Designing a minibinder against a DnaA N-terminal domain-containing protein

The target was a DnaA N-terminal domain-containing protein from Bacteria candidate phyla: MNSEELWQAVLAQLQLSLSPASFTTWFKNTKISSLEKNTAIISVPNSFVKEWLEQKYTKTILKILHSLNEDIKEIRYEIKSVKKEEKSRETLLF

The starting binder had this sequence: SNEEEEEEEEEKLRKKARKLVKEIEKLLKKLMKIDDPEYLAELIFYIKHFERIKKSDASLEEKIIFYEALIVELEDLLEEAEEKQQ

A model of the two together, with the target as the first chain:
Amino acid sequence: MNSEELWQAVLAQLQLSLSPASFTTWFKNTKISSLEKNTAIISVPNSFVKEWLEQKYTKTILKILHSLNEDIKEIRYEIKSVKKEEKSRETLLF
Amino acid sequence: SNEEEEEEEEEKLRKKARKLVKEIEKLLKKLMKIDDPEYLAELIFYIKHFERIKKSDASLEEKIIFYEALIVELEDLLEEAEEKQQ
């Protein structure tokens, strides 16, 4: 399972347990930017989303990730500066 | 006409945002009455982010989306806190 497939599986599980508002707010424009040996690095759109995921969702995300790939033991977040993409016009920015 | 429609839509969004802000303040007030240090750290986290959203340059639509998500989180926290008191 590549990182895109892995993240889509995580998002699918989160979507089942979250309200539509919460899912859209916190997980839109997120992806796995790299998989190192035991660490998934998750790209997020801004520091607000980073802090929220760190505080509220790290345990949940890691549990799902580990269930899909037992080698993953921790999560790190990075903030990506995203060029405005034509298909993604609405981005939460602060 | 086009200007009038934009002003009317923006007024609807301002009204909705004010309503959501009042609801968040009500929920925070209820949570502040719970004398439990475990919830205080999480409450401070929510207050911090609520204030950042209000002060931000985000559009009214973006703020509304965040306010709606925050209400869900606060309602969940309040329900959890009330169950613990039983």

All the structures and binding effects described here were computed predictions, and none was measured.

The first round made two mutations in the binder, F45N and E68S, and the predicted verdict was a loss. The binder's Phe45 had rested against the target's Trp52, Gln55 and Lys56, while Glu68 of the binder had no consistent partner. The mutant could not be placed reliably on the target, so we can only suspect that the aromatic ring was missed. The starting design remained the parent sequence.

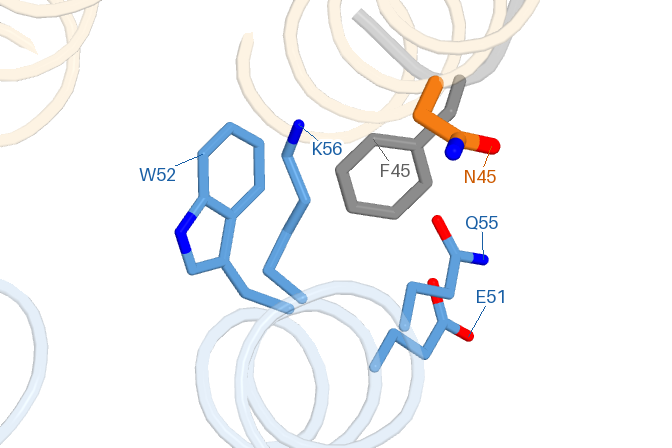
F45N is shown with the target's Glu51, Trp52, Gln55 and Lys56, with the old side chain gray, the new one orange and target residues blue. Only one of the repeated predictions is pictured each time, with dashes for its possible hydrogen bonds; the text counts only contacts that most of the models share.

In round two, the binder with H49F and E73D was expected to bind far more avidly than the parent sequence. Its His49 had touched the target's Glu51 and Trp52, and phenylalanine also reached Trp26 and Phe48. The binder's shorter Asp73 kept contact with target Trp52 and added a salt bridge to Lys56. The pose shifted, and binder Arg52 met target Phe48. A nonpolar ring plausibly suited this aromatic cluster, but the credit could not be divided. Both mutations were kept.

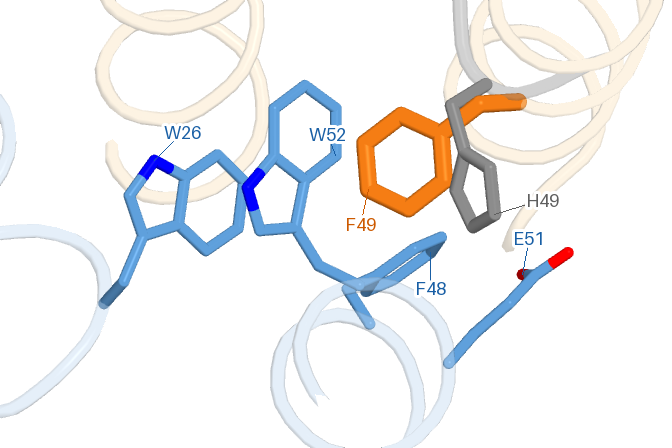
H49F is shown among the target's Trp26, Phe48, Glu51 and Trp52.

Round three changed a binder loop with A58L, which increased the predicted affinity. Alanine had only grazed the target's Phe48, whereas leucine packed against it, and binder Tyr46 gained packing against target Lys56. The longer hydrophobic side chain probably covered more of the phenylalanine ring. This mutation joined the parent sequence.

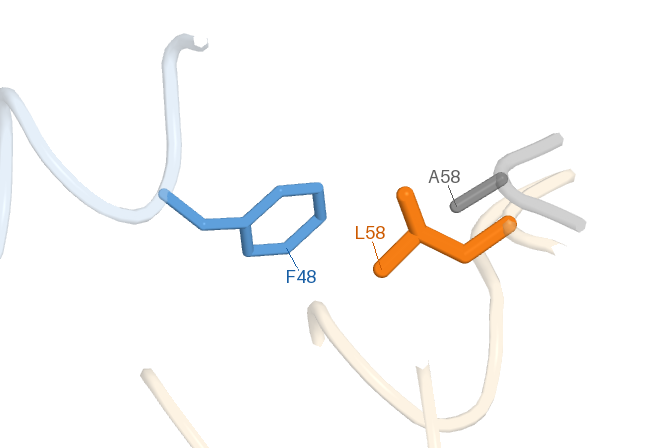
A58L is shown beside the target's Phe48.

Compared with that new parent sequence, the binder carrying L58A and L70I in round four showed a large loss of predicted affinity. Its Ala58 again scarcely reached target Phe48, although Ile70, like the leucine before it, lay against target Trp52. The binder's Phe45 and Tyr46 stopped packing against target Lys56, as did its Ala69 against target Thr25. Undoing the previous gain probably explained part of the damage, and neither mutation was kept.

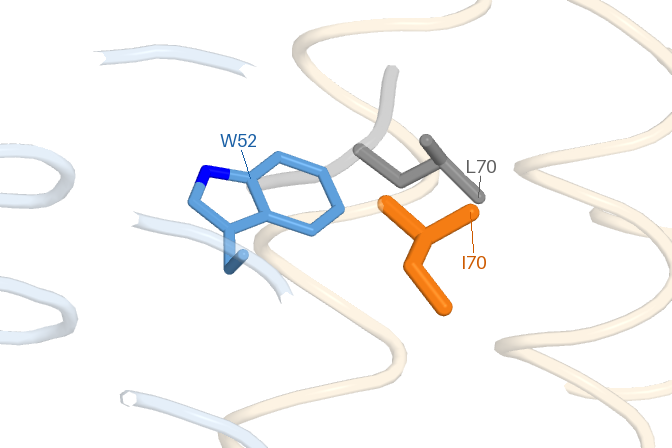
L70I is shown beside the target's Trp52.

Round five tried A69G alone, and the computed verdict was a loss. The alanine, in the binder's third helix, had sat against the target's Thr25 and Trp26, while glycine only brushed these and Ser22. Binder Tyr46 also lost packing against target Lys56, and binder Arg52 lost its contacts with target Ser47 and Phe48. The methyl group may have both filled a small space and steadied the helix. Alanine stayed.

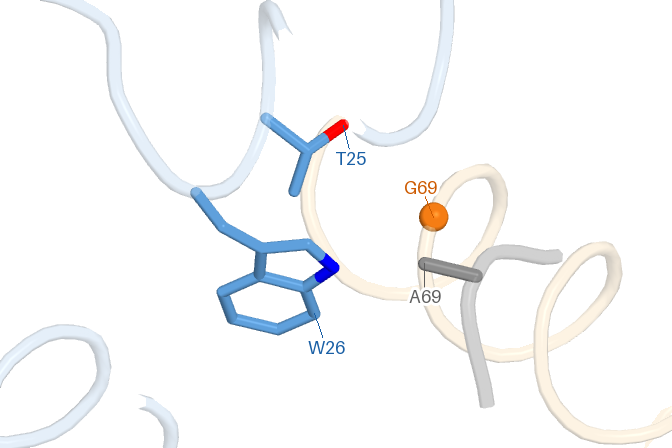
A69G is shown with the target's Thr25 and Trp26.

With I65S and L77F, the binder in round six was expected to bind more avidly than the parent sequence. Its Ile65 had leaned on target Thr25, and serine replaced that packing with a hydrogen bond involving the backbone. Binder position 77 had no lasting target contact before or after. Meanwhile, binder Arg52 lost packing against target Glu51, and binder Asp73 lost its salt bridge. The new hydrogen bond may have helped, though the contacts did not fully explain the gain. Both mutations were carried forward.

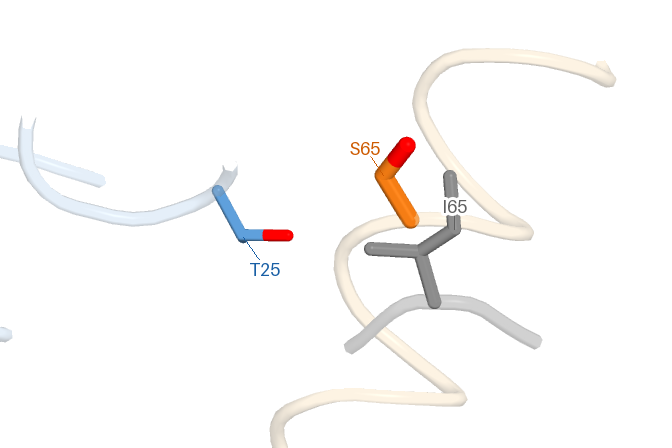
I65S is shown beside the target's Thr25.

In round seven, L58I and L70F together decreased the binder's predicted affinity. Its Ile58 still met target Phe48, and its Phe70 still met target Trp52, so the contacts offered no clear explanation. Perhaps different branching or a bulkier ring fitted those aromatic surfaces less well than leucine. Both leucines were retained.

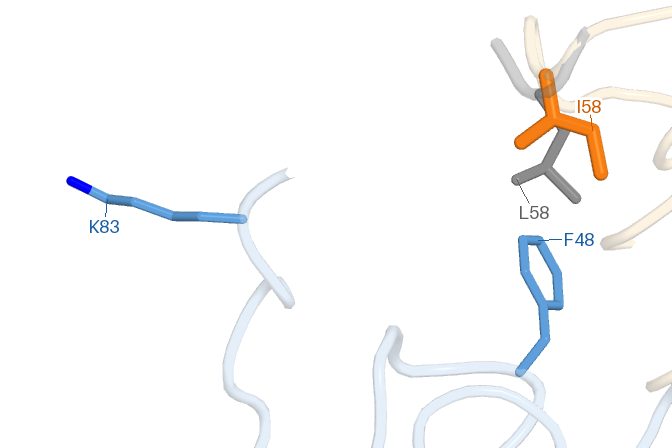
L58I is shown with the target's Phe48 and Lys83.

Relative to the parent sequence, the binder carrying E42S and V72S in round eight showed essentially no change in predicted affinity. Binder position 42 lost its salt bridge to target Lys56, and position 72 only skimmed target Ser22 either way. The binder's Ser65 lost its hydrogen bond, but its Asp73 formed a salt bridge to target Lys56, possibly compensating. The parent sequence was unchanged.

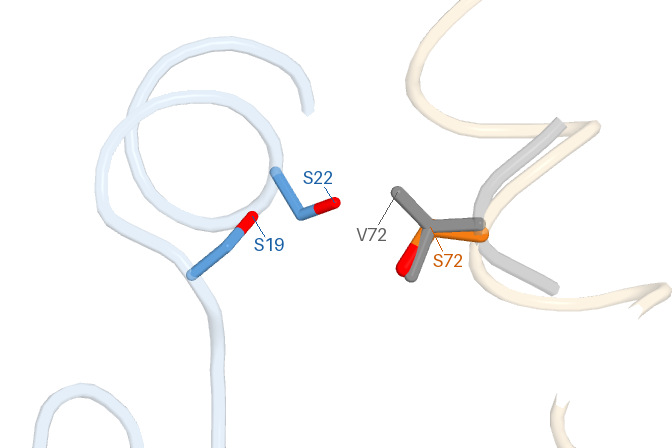
V72S is shown with the target's Ser19 and Ser22.

Round nine paired F45N with E61D, and the predicted verdict was a large loss. The binder's Phe45 had spanned the target's Glu51, Trp52, Gln55 and Lys56, but asparagine made only glancing contact with Gln55. Binder Asp73 also left target Trp52. Since binder position 61 had no steady partner in either form, the missing ring was the likelier cause. Both mutations were dropped.

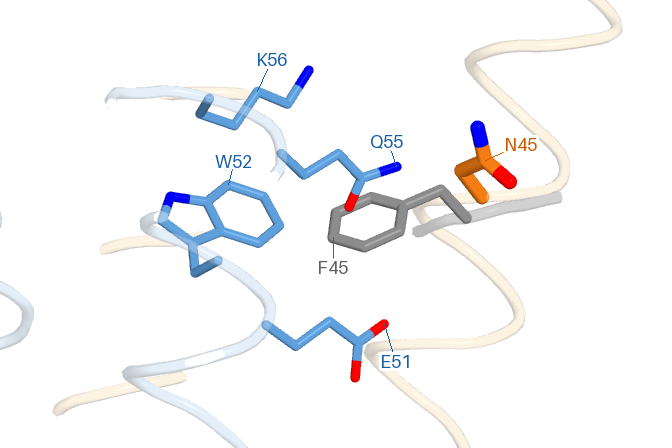
F45N is shown with the target's Glu51, Trp52, Gln55 and Lys56.

In round ten, the binder with F45Y and D57N was expected to bind less avidly than the parent sequence. Tyrosine kept the contacts with the target's Trp52, Gln55 and Lys56 but lost Glu51, while binder loop position 57 made no regular contact in either form. The added hydroxyl may have disturbed the ring's fit, although an effect on the loop remained possible. Neither mutation was adopted.

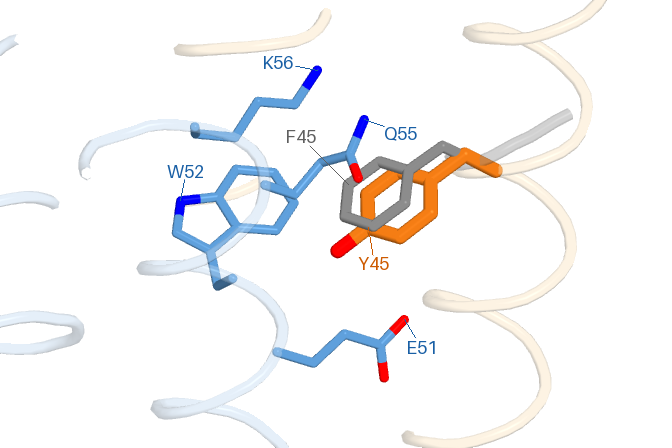
F45Y is shown with the target's Glu51, Trp52, Gln55 and Lys56.

Round eleven combined E42S and Y46F, which sharply decreased the predicted affinity. The binder's Phe46 still lay against target Trp52 and Lys56 but lacked tyrosine's hydrogen bond to the lysine. Its Ser42 offered that lysine a hydrogen bond in place of a salt bridge, and its Asp73 gained a hydrogen bond to target Trp26. Because E42S had been tolerated in round eight, suspicion fell on the missing tyrosine hydroxyl, or on weakening two links to one lysine at once. The pair was discarded.

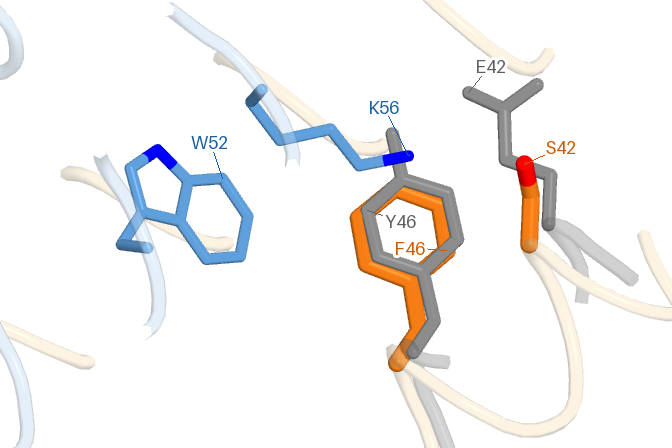
Y46F and E42S are shown with the target's Trp52 and Lys56.

Against the parent sequence, the binder carrying E62Q and A69G in round twelve showed a loss of computed affinity. Binder position 62 had no stable target contact either way. Glycine again exchanged alanine's packing against target Thr25 and Trp26 for faint contact, consistent with round five. Neither mutation went forward.

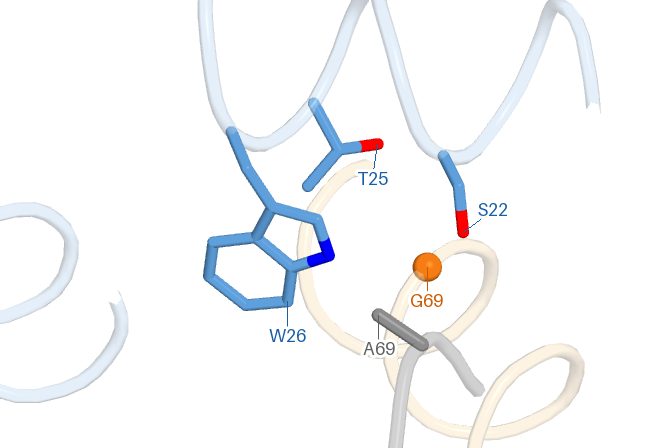
A69G is shown with the target's Ser22, Thr25 and Trp26.

Round thirteen introduced Y46W and F66W, and the modelled verdict was a large loss. Binder Trp46 kept the packing against target Trp52 and Lys56, without the hydrogen bond. Binder Trp66 added target Trp52 to phenylalanine's contacts with Thr25, Trp26, Phe48 and Val49. The pose moved, and target Trp26 now touched the binder's Asp73 while losing its Phe49. The larger rings may have displaced a good fit, and both were rejected.

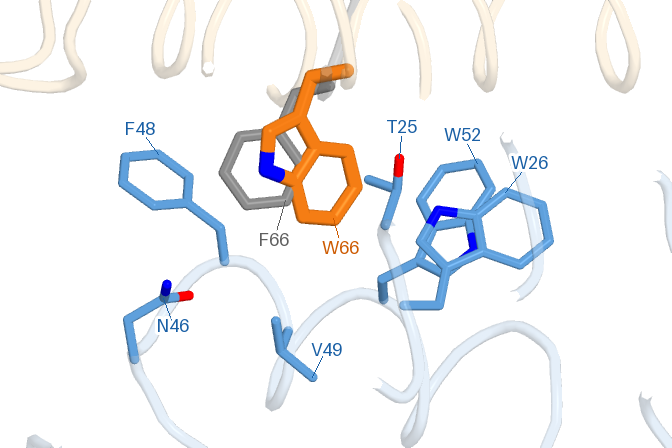
F66W is shown among the target's Thr25, Trp26, Asn46, Phe48, Val49 and Trp52.

With I53G and D73E, the binder in round fourteen was expected to bind far less avidly than the parent sequence. Glycine hardly reached target Phe48, where isoleucine had packed. Glutamate kept aspartate's contact with target Trp52 and added a hydrogen bond to Ser22. The binder shifted, its Tyr46 losing packing against target Lys56 and its Phe66 against target Thr25 and Val49. Lost hydrophobic cover, a more flexible helix or the longer acid could each have contributed. The parent sequence stood.

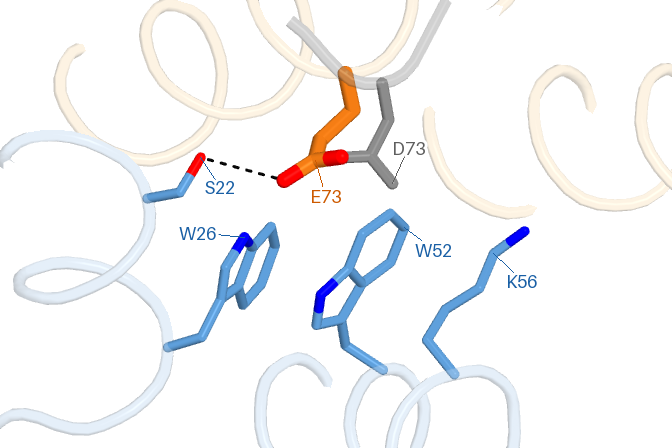
D73E is shown with the target's Ser22, Trp26, Trp52 and Lys56.

In round fifteen, S65G and A69L greatly decreased the binder's predicted affinity. Glycine lost the hydrogen bond to target Thr25. Leucine reached the target's Ala21 and Ser22 as well as Thr25 and Trp26, and binder Asp73 regained its salt bridge. More contact was evidently not enough: leucine may have crowded the site, or glycine may have loosened the helix. Neither was kept.

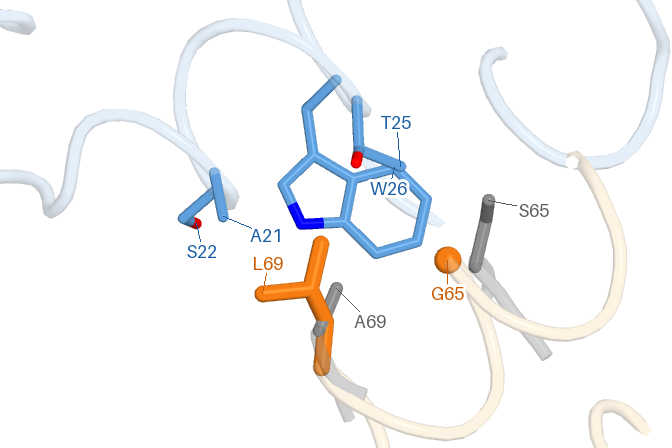
A69L and S65G are shown with the target's Ala21, Ser22, Thr25 and Trp26.

Compared with the parent sequence, the binder carrying R52E and A69V in round sixteen showed a loss of predicted affinity. Its Arg52 had packed against target Phe48 and formed a salt bridge with Glu51. Glutamate lost the bridge and most of the packing, and may have repelled that target acid. Valine added a contact with target Ala21, while binder Phe49 left target Glu51 and binder Ser65 lost its hydrogen bond. Either mutation could have been responsible, and both were set aside.

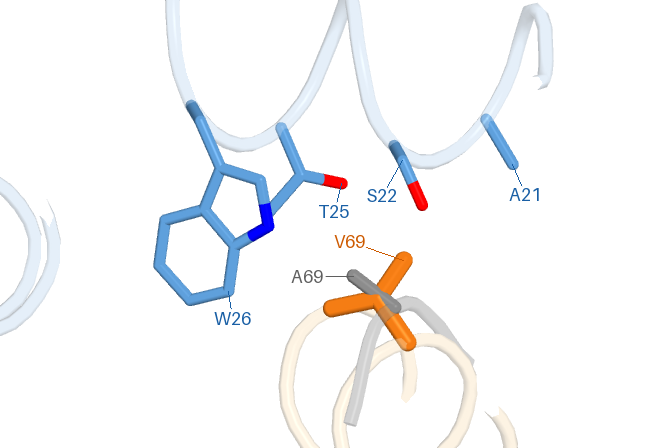
A69V is shown with the target's Ala21, Ser22, Thr25 and Trp26.

The best design therefore carried H49F, A58L, I65S, E73D and L77F. It had a confidently modelled interface and was predicted to bind far better than the starting binder.

Its sequence was: SNEEEEEEEEEKLRKKARKLVKEIEKLLKKLMKIDDPEYLAELIFYIKFFERIKKSDLSLEEKISFYEALIVDLEDFLEEAEEKQQ

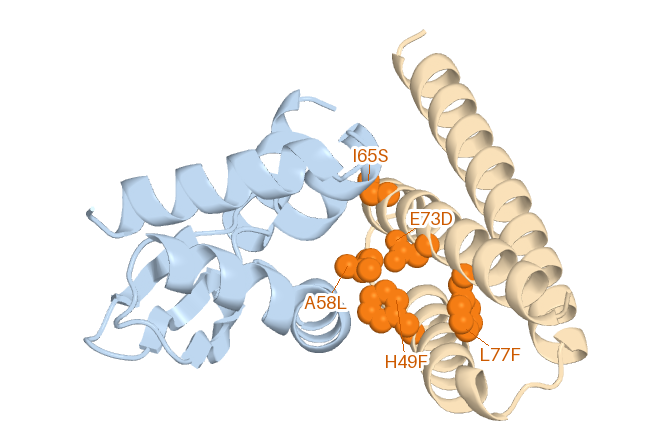
The whole final complex is shown with the target pale blue, the binder pale orange and side chains that differ from the start as orange spheres.

So what did this target want from a binder? The predictions favored well-fitted hydrophobic cover for its Trp26, Phe48 and Trp52. The binder supplied this through Phe45, Phe49 and Phe66, with Ile53 and Leu58 against target Phe48 and Leu70 against target Trp52. Among the retained mutations, only A58L showed its benefit in isolation.

Around that core, the favored design had complementary polar groups: binder Glu42 and Tyr46 for target Lys56, binder Arg52 for target Glu51, and binder Ser65 for target Thr25. It also placed a short aspartate at binder position 73 beside target Trp52, and a small alanine at position 69 against target Thr25 and Trp26.

The warnings came mostly from paired mutations and so remained tentative. The predictions argued against removing the binder's ring at 45 or its hydroxyl at 46, reversing the charge at 52, putting glycine in the contacting helices, and adding bulk at 46, 66, 69 or 70. They favored side chains that fitted the available space over those that simply touched more of the target.